# Side-chain recognition at a rubrerythrin surface

The target is a rubrerythrin diiron-binding domain-containing protein from unclassified Elusimicrobiota.

Target sequence: MNKADLAQVKEYFKLLSAVETAVGSFYEVCAAYWPEEEVWPALAVEEKRHSETVLAMLACIEAAPENFRLPAPLKGVKALTLFIEGIETNKIKVRSSAYRKLNALAVSADIEKSLIESGYEKLVETADKEYRMALEGILQDNERHEASLSGRLATLKIIK

Starting minibinder sequence: MSEEVKRKLRSLTDMLDKSEENEEFSDRVLKIGFGTLAFLREYADDEDFEKIRKKFFKFFKRVL

The predicted pose of the binder on its target:
């Protein structure tokens, strides 16, 4: 990976780490507002861990850039920034009582699904084992998070 | 569906359909899309909701 590509990757991964932090803080707000719901506290802890994992993935790249290839320019920097702003808006809606619990669960599930669909696995190409293990961990966690939130949403919608 | 629900459904559909051509629409989906989708989940017909939800996640496949 050349110096210009590495600079792109560094900026993008720092913003991805900030996205994970913002998602975790949204779950913390939900956990505080609906303390009876067990799903959010555990997810908040895991998103903080994901924020750190993204930075560890960046450290793998910085330690041995020759083992990583950027297959396409990373043009989503503005989009990540706006994603974070959108999460902040959702936190305000929870704090101002504009959301019911079902709305917040739906937003939570859809945030997780949007991260799944964004495709973390497509950002760089590598055979580096440490990076790939970290990536696989985040991918598996995001699937589990979405399933847990969607499952809880479906259960509450049925019982009403 | 109420007129408000119809307007929000049309608005989000339009933003998603035009997001590839126009950065302003893409930016708005990122900022307000989750809240709009949550509202539509509650009040839109199930068929309409599932259709727009699929478009919504296809958008994220493209932009992030």
């Amino acid at each position: 990976m050349n110096k210009a590509d590495l600079a792109q990757v560094k900026e993008y991964f720092k913003l991805l780490s900030a996205v994970e932090t913002a998602v975790g803080s949204f779950y913390e707000v939900c956990a505080a507002y609906w303390p009876e719901e067990e799903v959010w506290p555990a997810l908040a802890v895991e998103e903080k861990r994901h924020s750190e994992t993204v930075l560890a993935m960046l450290a793998c790249i910085e330690a041995a850039p020759e083992n990583f290839r950027l297959p396409a320019p990373l043009k989503g920097v503005k989009a990540l920034t706006l994603f974070i702003e959108g999460i902040e808006t959702n936190k305000i809606k929870v704090r101002s009582s504009a959301y019911r619990k079902l709305n917040a669960l739906a937003v939570s599930a859809d945030i997780e699904k949007s991260l799944i669909e964004s495709g973390y696995e497509k950002l760089v190409e590598t055979a580096d084992k440490e990076y790939r293990m970290a990536l696989e961990g985040i991918l598996q966690d995001n699937e589990r998070h979405e399933a847990s939130l969607s499952g809880r949403l479906a259960t509450l919608k049925i019982i009403k | 569906m109420s007129e408000e629900v119809k307007r929000k459904l049309r608005s989000l559909t339009d933003m998603l359909d035009k997001s590839e051509e126009n950065e302003e629409f893409s930016d708005r989906v990122l900022k307000i899309g989750f809240g709009t989708l949550a509202f539509l989940r509650e009040y839109a017909d199930d068929e309409d909701f599932e259709k727009i939800r699929k478009k919504f996640f296809k958008f994220f496949k493209r932009v992030l």

All structures and binding outcomes here come from computation, and none has been measured.

## The second helix

The first variant makes R10->D + E42->F in the binder. R10 has no lasting contact with the target, while E42 forms a salt bridge with target R100 and a hydrogen bond to N103. Computed binding goes down sharply. D10 also makes no lasting contact, and F42 lies against target L102, L153 and K157. The lost polar pairings are a plausible cause, though this variant cannot separate the two substitutions.

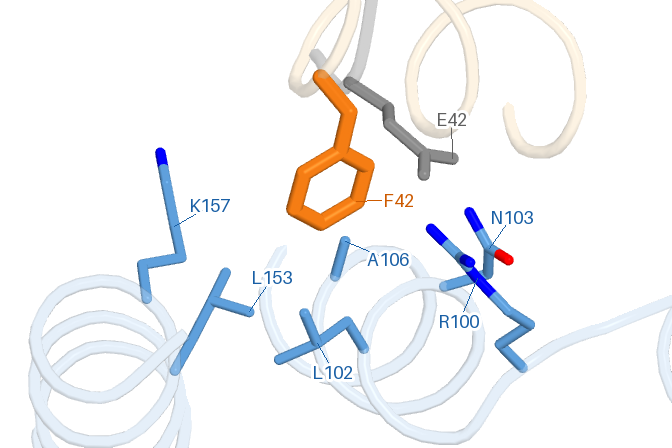
E42->F near target R100, N103 and L153, with the old side chain gray, the new one orange and target residues blue. Throughout, dashed lines are the polar contacts of just the one model drawn; the text goes by what most predictions agree on, which may be fewer bonds.

In F34->L + A38->P, the binder gives up a ring that touches target F83, V107, D110, I111 and S114, and an alanine beside N103. The variant ranks far lower and cannot be placed reliably on the target. Proline lacks a backbone NH and may distort the helix, although the smaller side chain at 34 could also contribute.

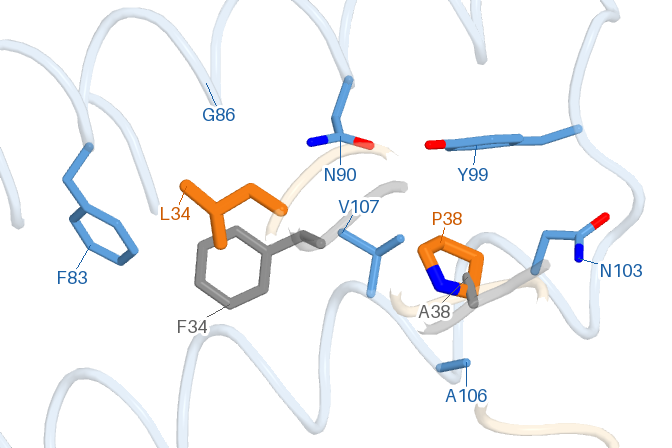
F34->L + A38->P among target F83, N103 and V107.

R41->K alters a binder arginine that pairs with target D110 and rests on L153. It is predicted to destabilize the complex. K41 still touches L153, but loses the salt bridge and sits near the positive target K157. Arginine's longer reach and broad charged group probably suit D110 better.

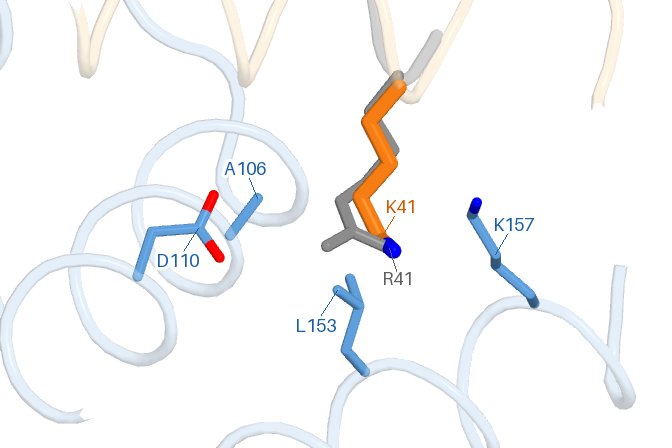
R41->K with target D110, L153 and K157.

## The third helix and the chain's end

The variant F60->M + L64->Y changes two hydrophobic binder residues. F60 touches target F83 and S114, while L64 nestles among A79, L80, F83 and S118 and makes a backbone hydrogen bond to Y12. Computed binding is essentially unchanged, and the starting sequence remains the working design. M60 only grazes S114. Y64 touches L80 and S118 and hydrogen-bonds to S114, but loses A79, F83 and Y12. Gains elsewhere, including a salt bridge from binder K31 to target E85, may offset the losses.

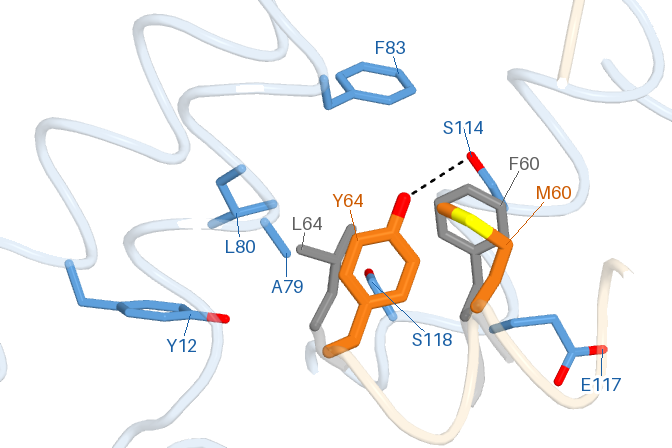
F60->M + L64->Y near target L80, F83, S114 and S118.

F60->I replaces the same binder ring, between target F83 and S114, with a branched aliphatic group. This variant ranks higher and becomes the working design. I60 touches only S114, and binder F57 loses its contact with target E117. The contacts do not explain the gain, though a compact side chain may fit more easily here.

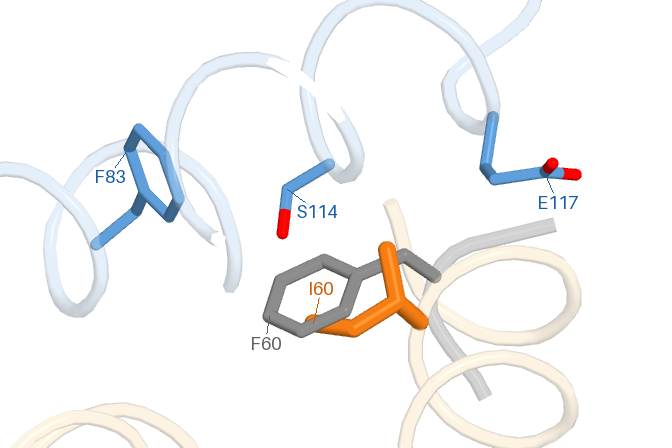
F60->I beside target F83, S114 and E117.

Next comes F57->W + L64->I. Binder F57 lies across target D110, K113 and S114, and L64 occupies its site by A79, L80, F83 and S118. Computed binding goes down. W57 additionally reaches E117, but I64 keeps only S118 and loses the bond to Y12. Binder R53 also loses its salt bridge with target D110. Either the bulkier ring or isoleucine's branching near the backbone could be responsible.

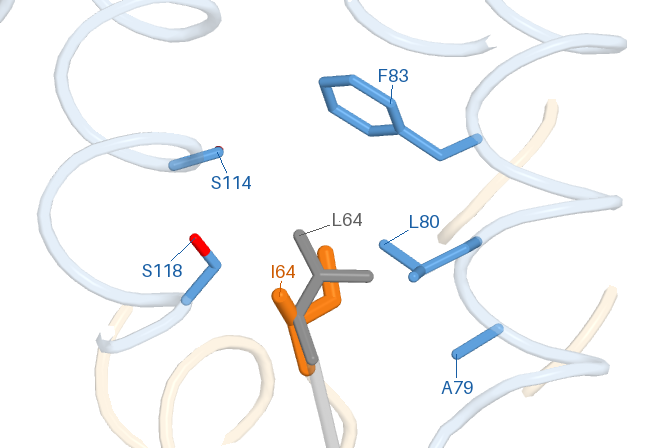
L64->I near target A79, L80, F83 and S118.

A38->S + L64->F changes the binder's alanine beside target N103 and its terminal leucine by A79, L80 and F83. The variant ranks about level with the working design and is not adopted. F64 preserves all of leucine's contacts, suggesting that the site has room for a ring. S38 gains a hydrogen bond to N103 while binder E42 loses its own, which may amount to an even exchange.

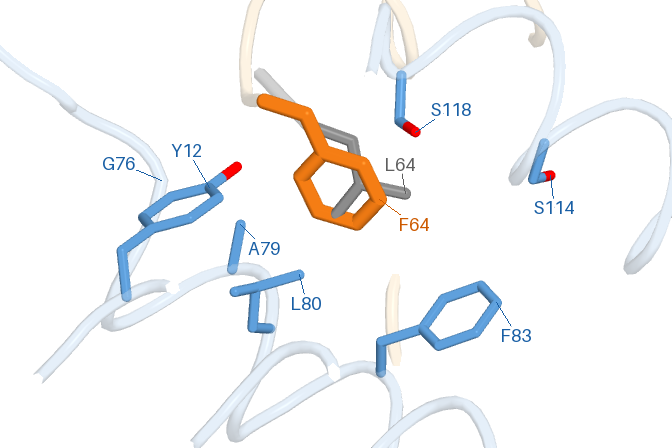
L64->F with target Y12, A79, L80, F83 and S118.

## Around target N103 and D110

E42->F now appears alone, removing the binder glutamate that engages target R100 and N103. The substitution is predicted to destabilize the complex. F42 touches L102, A106, L153 and K157, and binder A38 loses contact with N103. The new packing apparently cannot repay the lost polar bonds, so this substitution could account for at least part of the first variant's decline.

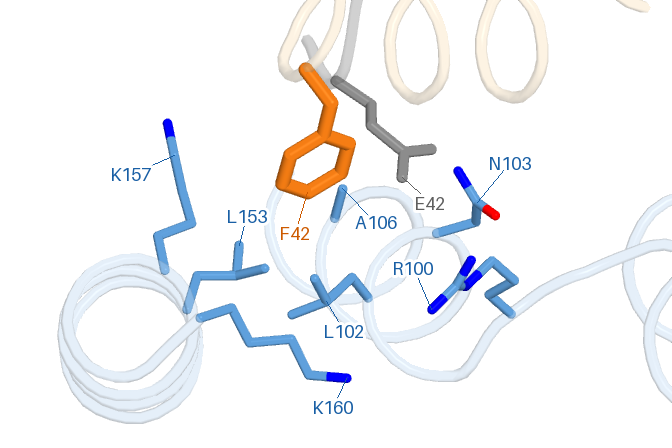
E42->F among target R100, L102, N103, A106 and L153.

F57->Y adds a hydroxyl to the binder ring that covers target D110, K113 and S114. Computed binding goes down steeply. Y57 makes hydrogen bonds to D110, including its backbone, but no longer touches S114. Accommodating the hydroxyl may shift the ring and cost it favorable contact with water. New hydrogen bonds do not guarantee a better fit.

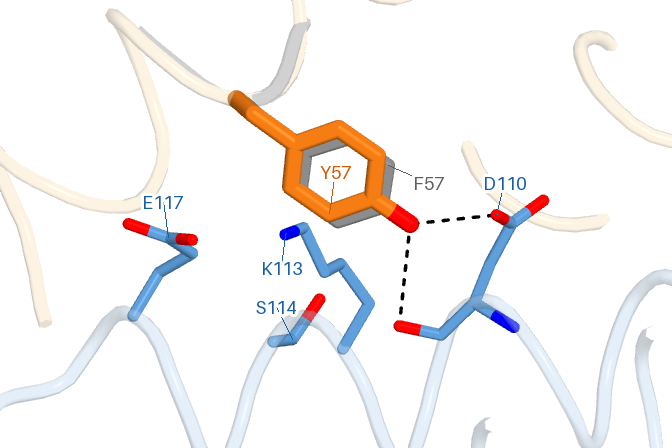
F57->Y against target D110, K113 and S114.

F34->L + A38->T revisits the binder ring spanning target F83, V107, D110, I111 and S114, along with the alanine beside N103. The pair is predicted to stabilize the complex, and both substitutions join I60 in the working design. L34 retains F83, D110 and I111. T38 touches Y99, N103 and V107 and hydrogen-bonds to N103, including its backbone, while binder F57 regains E117.

Threonine offers both a hydroxyl and a methyl group, and it covers V107, which the residue at 34 has released. The two substitutions may therefore be complementary, and neither can be credited alone. Since leucine is tolerated here, proline becomes the likelier cause of the earlier pair's poor showing.

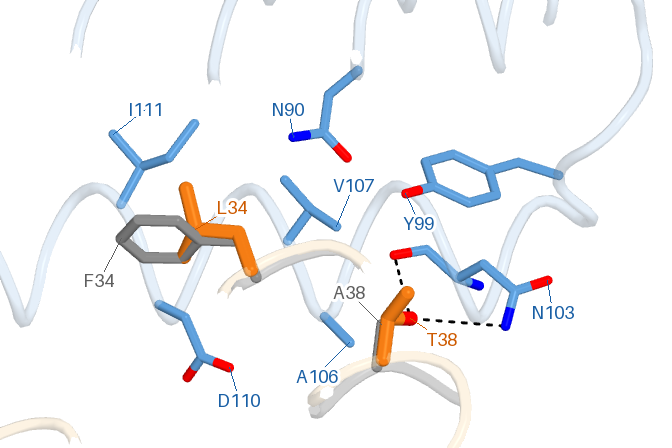
F34->L + A38->T with target Y99, N103, V107, D110 and I111.

## The charged margins and the hydrophobic middle

E23->Q + E42->T neutralizes two binder glutamates. E23 pairs with target K78, and E42 with R100 and N103. The variant ranks far lower, with no dependable bound arrangement. Neither replacement can form a salt bridge, so anchors at both ends of the helix are probably lost, though their separate costs are unknown.

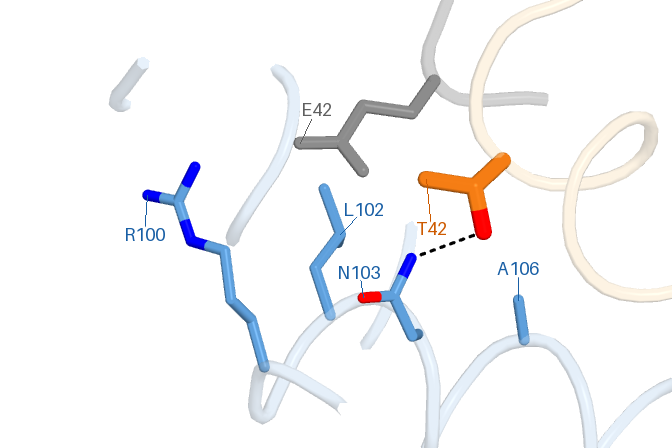
E42->T near target R100 and N103.

With F57->V, a small branched group replaces the binder ring lying over target D110, K113, S114 and E117. A large destabilization is predicted, and the binder's placement becomes uncertain. Valine is hydrophobic but probably too short to cover this stretch of target helix.

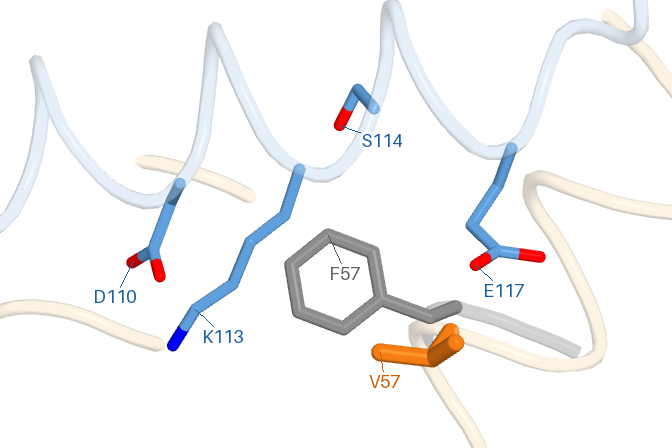
F57->V beside target D110, K113, S114 and E117.

D27->W + F57->H changes that same ring and a binder aspartate that pairs with target K78 and touches L82. Computed binding goes down sharply, and no trustworthy complex emerges. Tryptophan cannot supply the salt bridge, and histidine is smaller and more polar than phenylalanine. Either could be enough to explain the result.

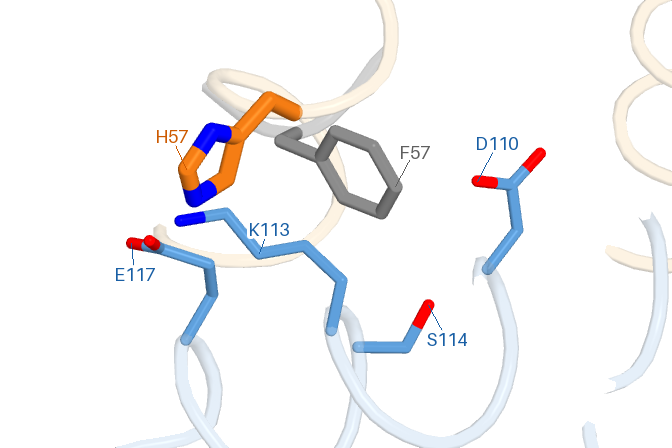
F57->H, laid onto the earlier design's pose, near target D110, K113, S114 and E117.

In K31->R + T38->L, the binder lysine resting on target L82 changes along with the threonine bonded to N103. This variant ranks much lower. R31 keeps L82 and adds a salt bridge with E85. L38 still touches Y99, N103 and V107 but cannot make threonine's hydrogen bonds, and binder L34 loses target F83. The missing hydroxyl and added bulk at 38 are plausible causes, although a cost from R31 cannot be excluded.

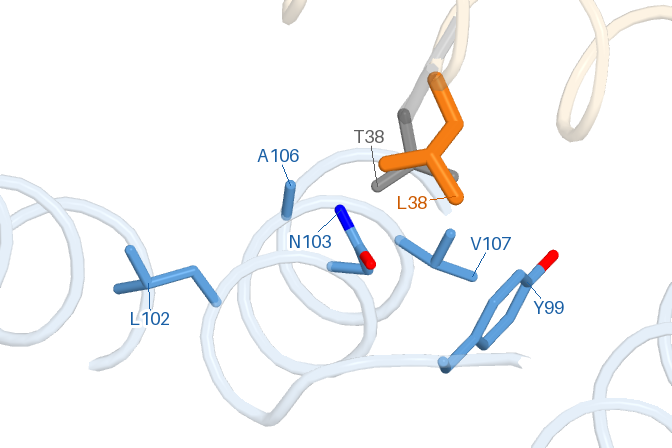
T38->L with target Y99, N103 and V107.

L30->D + F56->M replaces a binder leucine seated on target A79 and L82 and a phenylalanine that just brushes S114. The pair is predicted to destabilize the complex severely, leaving the binder without a well-defined position. Pressing a charge against a nonpolar patch is probably costly, and the change at 56 might also disturb the binder's own packing.

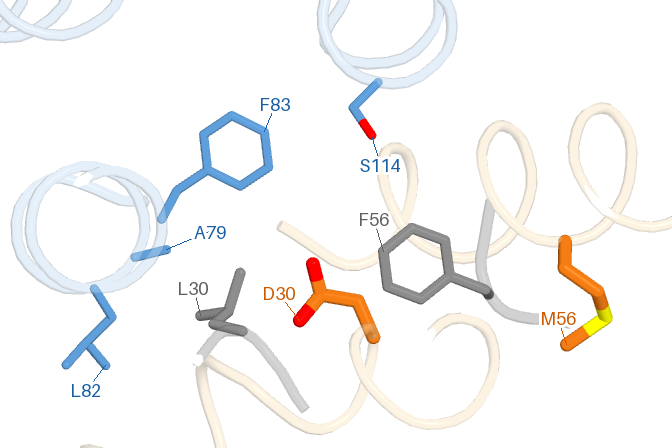
L30->D + F56->M, laid onto the earlier design's pose, near target A79, L82 and S114.

F57->K puts a flexible, positive side chain in place of the binder ring over target D110, K113, S114 and E117. Computed binding goes down by a wide margin. K57 touches only E117, binder R53 sits near the like-charged target K113, and binder T38 loses a hydrogen bond to N103. Despite the nearby acids, this site seems to favor a flat nonpolar face of phenylalanine's size.

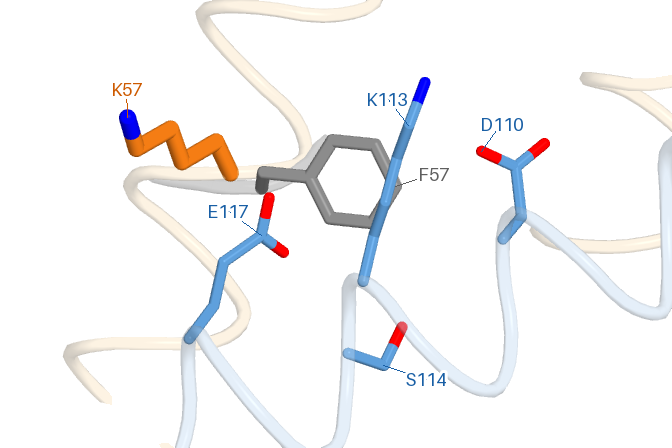
F57->K among target D110, K113, S114 and E117.

## What the target asks of a binder

The best design carries F34->L + A38->T + F60->I. It ranks far higher than the start, and its interface is predicted with confidence.

Final sequence: MSEEVKRKLRSLTDMLDKSEENEEFSDRVLKIGLGTLTFLREYADDEDFEKIRKKFFKFIKRVL

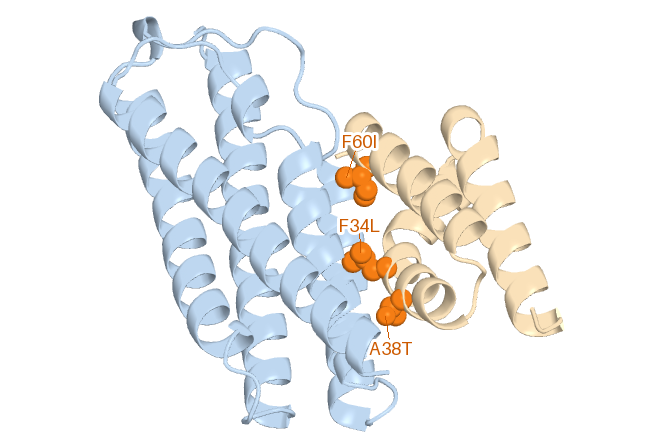
The final complex, with the target pale blue, the binder pale orange and the side chains that differ from the start as orange spheres.

The predictions favor a hydrophobic middle, with binder L30 on target A79 and L82, L34 on F83 and I111, and the compact I60 on S114. At binder position 64, leucine or phenylalanine fills the site by target A79, L80 and F83. Position 57 appears especially selective, since every variant replacing its phenylalanine ranks lower. At 38, threonine paired with L34 is favored, offering packing and hydrogen bonds to target N103.

Around this middle, the predictions favor matched charges: binder E23 and D27 facing target K78, E42 facing R100, and R41 and R53 facing D110. They argue against lysine at 41 and against trading the E42 salt bridge for hydrophobic contact. With less certainty, because these substitutions come in pairs, they also disfavor proline or leucine at 38, aspartate at 30 and isoleucine at 64.